# Substitutions in a minibinder against a LuxR family regulator from Nostocales

Target, a two-component transcriptional regulator of the LuxR family: MIQIAVIEDEPLIRMGIRAVIAEDPNMDLCGEAETGEKGIILVEKTKPDIVLVDIGLPDINGLQVIPTIKERSNAQVIIITCQSNEIIVNAAFESGADSYLLKQDTENITYAINRTYRKERFLDPKITKFFLKPNSKKGLRKGKLYEAKLTTTEIKILKLIACGLSNRLIANKLFITQNTVKCHVSNIFIKMNARNRVGAIAQGQKLGYLQNCDLLQANIEEEAI

Starting design, an 81-residue minibinder: QRFSLTAADFFDDDELEALREYFASNAGLDEAFPGFDRYSPEEFARRFSAVLEALGPDDPSKAYLSAILRAFLRRYRRYKQ

The two are predicted to dock like this:
Amino acid sequence: MIQIAVIEDEPLIRMGIRAVIAEDPNMDLCGEAETGEKGIILVEKTKPDIVLVDIGLPDINGLQVIPTIKERSNAQVIIITCQSNEIIVNAAFESGADSYLLKQDTENITYAINRTYRKERFLDPKITKFFLKPNSKKGLRKGKLYEAKLTTTEIKILKLIACGLSNRLIANKLFITQNTVKCHVSNIFIKMNARNRVGAIAQGQKLGYLQNCDLLQANIEEEAI
Amino acid sequence: QRFSLTAADFFDDDELEALREYFASNAGLDEAFPGFDRYSPEEFARRFSAVLEALGPDDPSKAYLSAILRAFLRRYRRYKQ
Repeated sequence: MIQIAVIEDEPLIRMGIRAVIAEDPNMDLCGEAETGEKGIILVEKTKPDIVLVDIGLPDINGLQVIPTIKERSNAQVIIITCQSNEIIVNAAFESGADSYLLKQDTENITYAINRTYRKERFLDPKITKFFLKPNSKKGLRKGKLYEAKLTTTEIKILKLIACGLSNRLIANKLFITQNTVKCHVSNIFIKMNARNRVGAIAQGQKLGYLQNCDLLQANIEEEAI
Repeated sequence: QRFSLTAADFFDDDELEALREYFASNAGLDEAFPGFDRYSPEEFARRFSAVLEALGPDDPSKAYLSAILRAFLRRYRRYKQ
């Protein structure tokens, strides 16, 4: 009935989304893609009513997939993400997203799909409080440092990315799950307007989060001894 | 039934691979839950639920693992009927 495509790189998350959609007999999962580029092809091929898009895709920033999907199809786009930051939510809607859902709130997936299919915008309840604040409309500006401040944890992870560590190795080093690292990495990419790890490193240098010594940490440590 | 019915009988190969990859990628979970494809459906449900309870409330995987467990329990319930 409602034709749904999913763009998500994590096999477990795709499996979970599939399980939730299967609970509703009026919904049909017509395709899955694990990268943004494959996702665009999938949407063109299957012409779904709804596309669920994860921001944290491995090849490109998930927000940069949305304009292409909206240009090349009539699909409505639901963002599914672990991030509830007001700036990121606004950037998602500026990119053309129709609805925004937190990954943690799987019980809302079918409700969000039904609302979006009726051309009604769905915002995850945990996010709506950000839009009730008086200054949320004024503060968003496409920009560098002012709009994209990294948290202490995000800066730490960006430095580990610059050292060449995979998400799995970062997770082990920080004693957190790989899925938690993926959420942090996607937030870094969005806040820095980066398409990939190389872009995030370059932007981190430009914005002062990374210095040459961070990129040469091992060499600097050997010389300092 | 006592003829080696396991939780693996209620997942397809792609689903089993996704579960194995997840547990292998998270330190300590692979050792704590090494044989989900060897457990009876009841033992799997108990052990899977224990993993869910051990995850922090902020772990984004928790909600998806919960949905997967619900789907498994529905499949097992239908089989018993």

The site centres on a helical stretch of the target from Pro11 to Glu23, with further contacts around Lys103 to Thr106 and Thr177 to Cys183. The binder meets it mainly through helices 1 and 3. All structures and outcomes here are computed, and none comes from measurement. Each round is compared with the template, the best design up to that point.

## Helix 3 and the opposite helix

In round 1, the Ser61 to Arg variant's predicted affinity sinks below the template's. Binder Ser61, early in helix 3, hydrogen bonds to target Asn179. The variant has no reliable pose, so it is only an inference that a long, charged side chain fits poorly here.

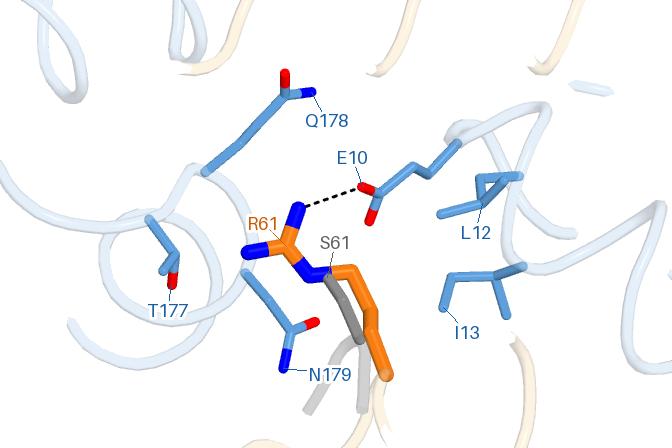
Ser61 to Arg near target Glu10, Leu12, Ile13 and Asn179, with the old side chain gray, the new one orange and target residues blue. The close-ups each come from a single predicted structure, whose polar contacts are dashed; some don't hold up in repeat predictions, and the text doesn't count them.

In round 2, Leu65 to Lys weakens predicted binding. Both side chains rest against target Leu12, but lysine probably pays a price for bringing charge to a hydrophobic neighbour. Elsewhere, binder Leu19 reaches target Leu12 and binder Pro60 reaches target Lys103, while binder Arg74 loses its packing against target Glu23.

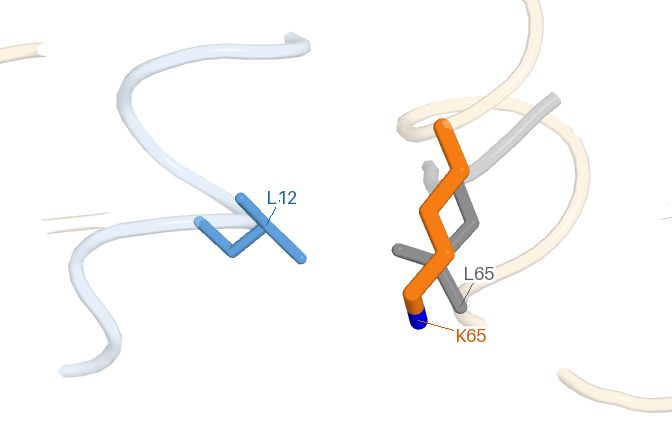
Leu65 to Lys beside target Leu12.

Round 3 combines Leu65 to Lys with Arg70 to Tyr, and modelled binding is far weaker than the template's. No dependable pose emerges. Tyrosine cannot replace the salt bridge from binder Arg70 to target Glu23, which may explain why the pair fares worse than Lys65 alone.

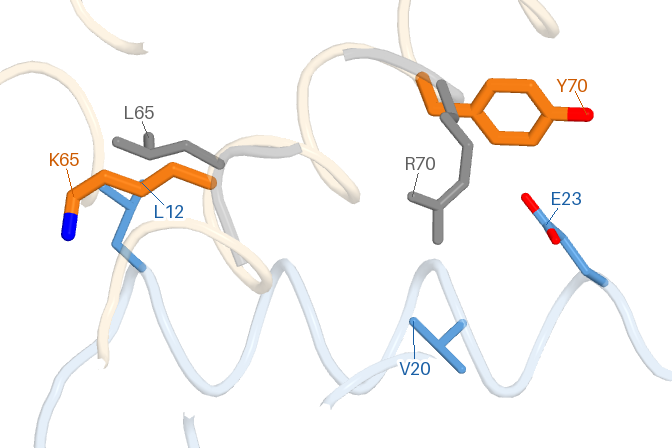
Arg70 to Tyr and Leu65 to Lys with target Leu12, Val20 and Glu23.

With Ala18 to Gly in round 4, predicted affinity drops sharply. Binder Ala18, in helix 1, lies against target Pro11, and the variant cannot be placed with confidence. Glycine removes the contacting methyl group and may also loosen the helix.

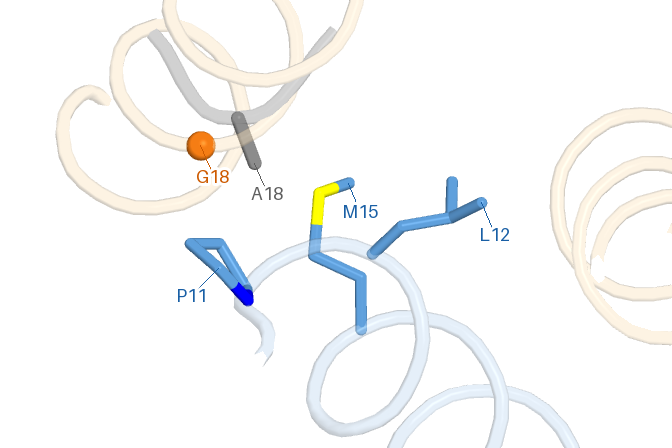
Ala18 to Gly near target Pro11, Leu12 and Met15.

Round 5 pairs Ala27 to Val with Ser61 to Phe, and this variant's predicted affinity rises above the template's. Binder position 27, in a loop, merely shifts from grazing target Asn172 to grazing Arg168. Phe61 gives up the serine's hydrogen bond but lies against target Glu10, Leu12, Ile13 and Asn179. The added nonpolar contact may help, though this round cannot separate the substitutions. Both enter the template.

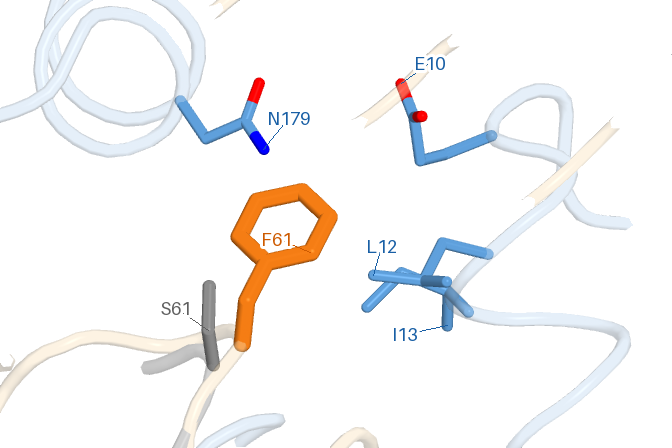
Ser61 to Phe among target Glu10, Leu12, Ile13 and Asn179.

In round 6, Tyr64 to Arg greatly weakens predicted binding. Binder Tyr64, in helix 3, sits among target Ile13, Gly16, Ile17, Lys103 and Thr106 and hydrogen bonds to the Lys103 backbone. The variant yields no trustworthy pose, plausibly because a flexible cation cannot stand in for a ring in this partly hydrophobic pocket.

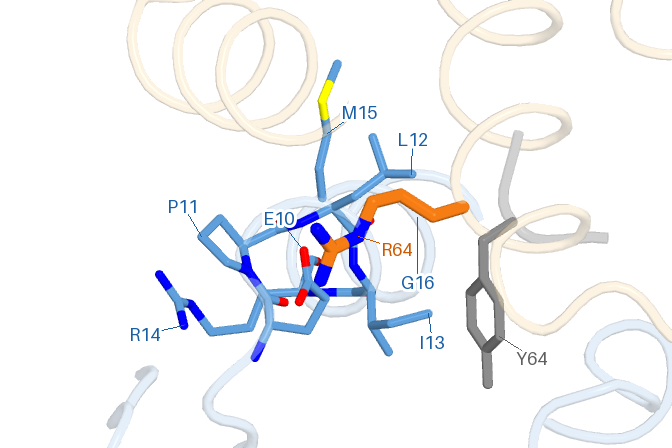
Tyr64 to Arg, laid onto the earlier design's pose, with target residues Glu10 to Gly16.

Round 7 tests Phe61 to His with Ala67 to Gly, and computed binding is much weaker than the template's. Binder Phe61 had contacted target Leu12 and Ile13, among others, while Ala67 only brushed target Gly16, Ala19 and Val20. The new pose is uncertain. A more polar ring, a glycine in mid-helix, or both could be responsible.

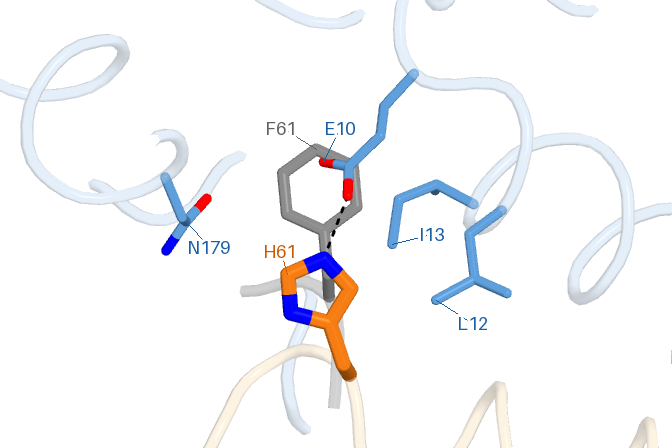
Phe61 to His near target Glu10, Leu12, Ile13 and Asn179.

When round 8 introduces Glu15 to Arg and Tyr64 to Asn, predicted affinity falls steeply. No reliable pose remains. Asparagine is probably too small and polar for the tyrosine's pocket, but the charge reversal at binder position 15, which had touched target Met15, may contribute too.

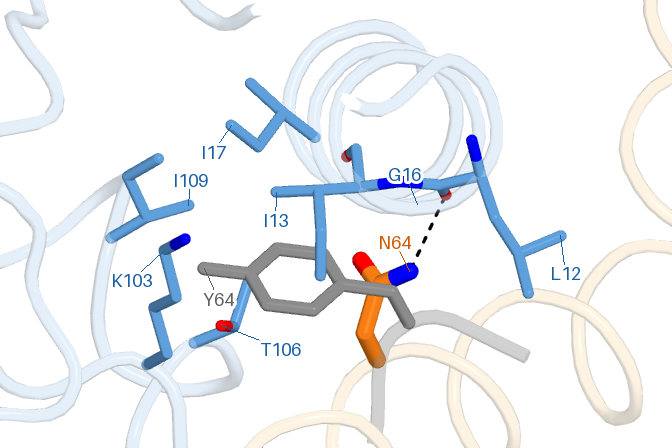
Tyr64 to Asn with target Ile13, Gly16, Ile17, Lys103 and Thr106.

## The surface around target Leu12 and Met15

In round 9, the Ala18 to Ile variant's expected affinity exceeds the template's. Alanine reached only target Pro11, whereas isoleucine also covers Leu12 and Met15. Together with the glycine result, this suggests that the position rewards nonpolar bulk. Ile18 joins the template.

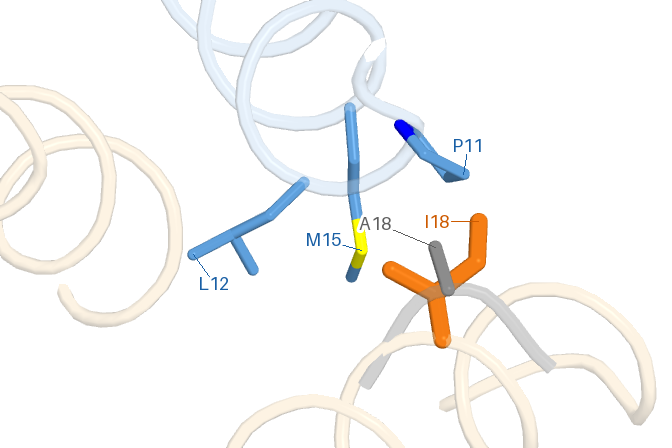
Ala18 to Ile against target Pro11, Leu12 and Met15.

In round 10, Leu19 to Phe substantially weakens predicted binding. Either side chain at this helix 1 position contacts target Met15, so the contacts do not explain the loss. The rigid ring may simply fit less well than leucine.

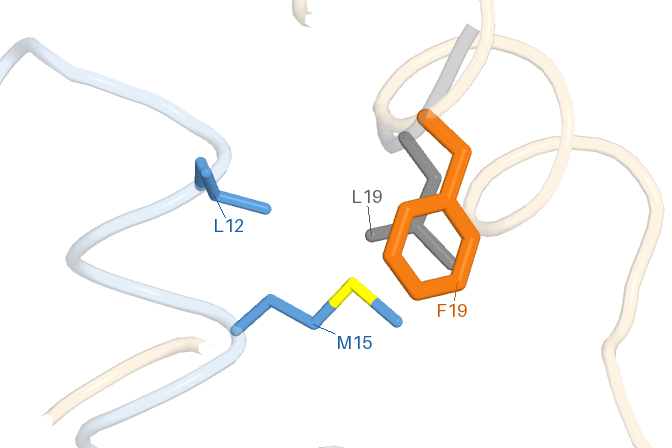
Leu19 to Phe near target Leu12 and Met15.

Round 11 tests Ile68 to Thr, and modelled binding is far weaker than the template's. Binder Ile68, in helix 3, fits against target Leu12, Met15 and Gly16. Threonine loses Leu12 and only skims the others, probably being too short and polar to cover this surface.

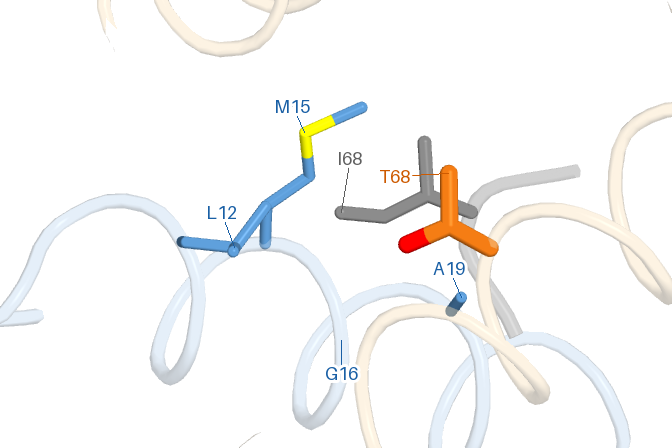
Ile68 to Thr with target Leu12, Met15, Gly16 and Ala19.

With Glu15 to Lys in round 12, predicted affinity declines. Binder position 15, in helix 1, keeps its contact with target Met15, so packing offers no explanation. Nearby target Arg18 may favour an acid over a base, although no salt bridge to it is modelled.

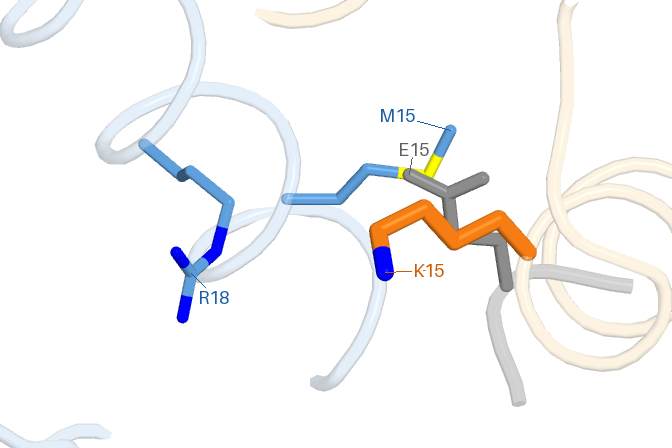
Glu15 to Lys near target Met15 and Arg18.

## The contact at target Thr106 and the central interface

In round 13, the Ala63 to Gly variant's predicted affinity rises above the template's. Binder Ala63, in helix 3, presses on target Thr106, which glycine hardly reaches, and neighbouring Tyr64 gains a contact with target Ile109. Removing the methyl group may let the tyrosine settle deeper. Gly63 is carried forward.

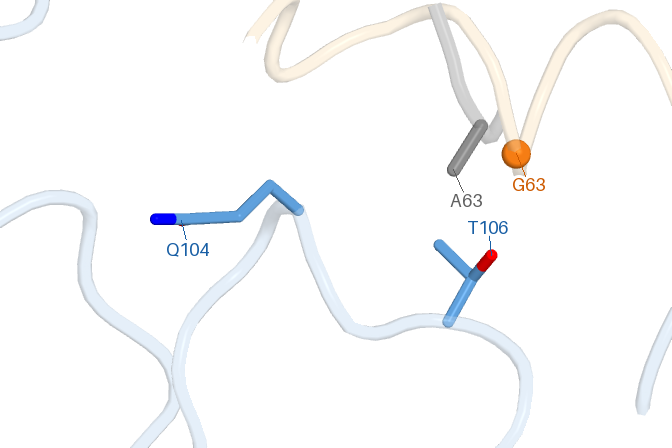
Ala63 to Gly beside target Gln104 and Thr106.

In round 14, Leu19 to Glu severely weakens predicted binding. Leucine had rested on target Met15, and the variant has no dependable pose. Given the phenylalanine result as well, this position appears sensitive to both shape and polarity.

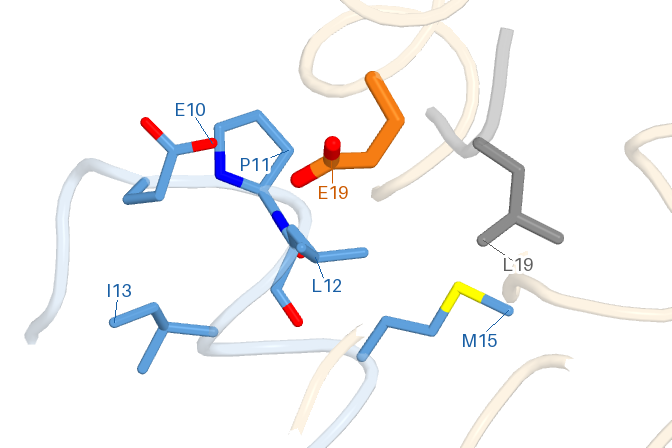
Leu19 to Glu, laid onto the earlier design's pose, with target Pro11, Leu12, Ile13 and Met15.

Round 15 tests Phe61 to Ala, and computed binding is about on par with the template's. Alanine loses target Glu10 and only grazes Leu12, Ile13 and Asn179. The ring's contacts therefore seem dispensable in this template, which cautions against crediting them with the gain in round 5. The template keeps Phe61.

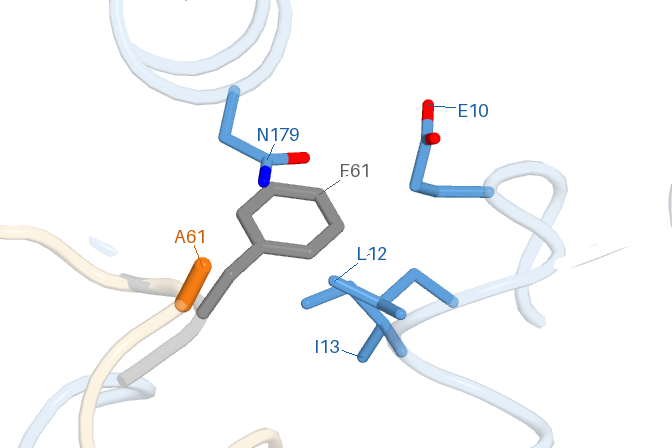
Phe61 to Ala with target Glu10, Leu12, Ile13 and Asn179.

With Ile68 to Met in round 16, predicted affinity slips. Methionine retains target Met15 but loses Leu12 and Gly16, and binder Phe11 also loses its contact with target Met15. Hydrophobicity alone appears insufficient here.

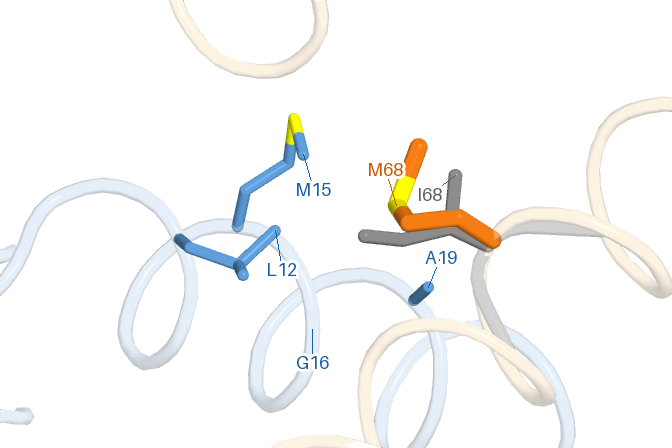
Ile68 to Met with target Leu12, Met15, Gly16 and Ala19.

In round 17, the Ile68 to Leu variant's predicted affinity sinks below the template's. Leucine keeps target Met15 and Gly16 but misses Leu12, and binder Phe11 again parts from target Met15. Every replacement tried here loses Leu12, suggesting that isoleucine's size and branching together suit the site.

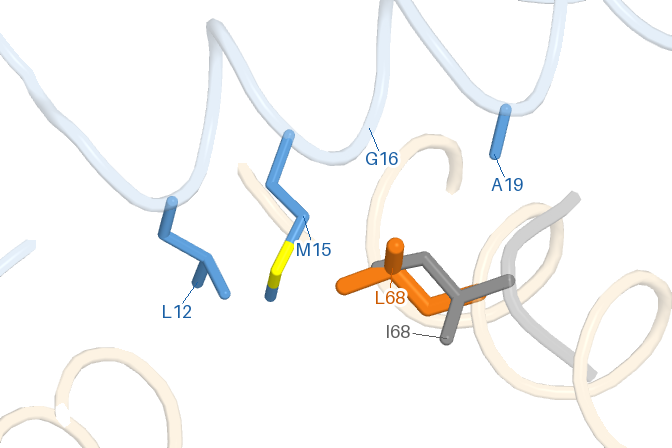
Ile68 to Leu with target Leu12, Met15, Gly16 and Ala19.

## The resulting complex

The best design is the template from round 13, carrying Ala18 to Ile, Ala27 to Val, Ser61 to Phe and Ala63 to Gly. Its predicted binding is far stronger than the starting design's, and its interface is modelled with confidence.

Final sequence: QRFSLTAADFFDDDELEILREYFASNVGLDEAFPGFDRYSPEEFARRFSAVLEALGPDDPFKGYLSAILRAFLRRYRRYKQ

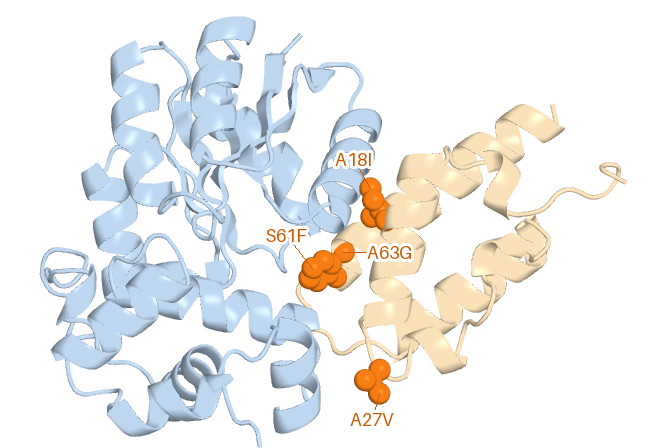
The whole final complex, with the target pale blue, the binder pale orange and side chains that differ from the start as orange spheres.

## What the target wants from a binder

The predictions favour close nonpolar cover of target Pro11, Leu12, Met15 and Gly16, supplied by binder Ile18, Leu19, Leu65 and Ile68. Shape matters, since phenylalanine at 19 and leucine or methionine at 68 all fall short. They also favour Tyr64 in the pocket between target Ile13, Ile17 and Thr106, hydrogen bonded to the Lys103 backbone, with glycine beside it at binder position 63.

Binder position 61 accepts phenylalanine or alanine about equally, and the contribution of Val27 is unresolved. At the edges, the models support glutamate over lysine at binder position 15 and retain salt bridges from binder Arg70 and Arg74 to target Glu23, although neither arginine is tested alone.

The changes to avoid, as predicted, are glycine at binder position 18, threonine at 68, and charged side chains such as glutamate at 19, arginine at 61 or 64, and lysine at 65.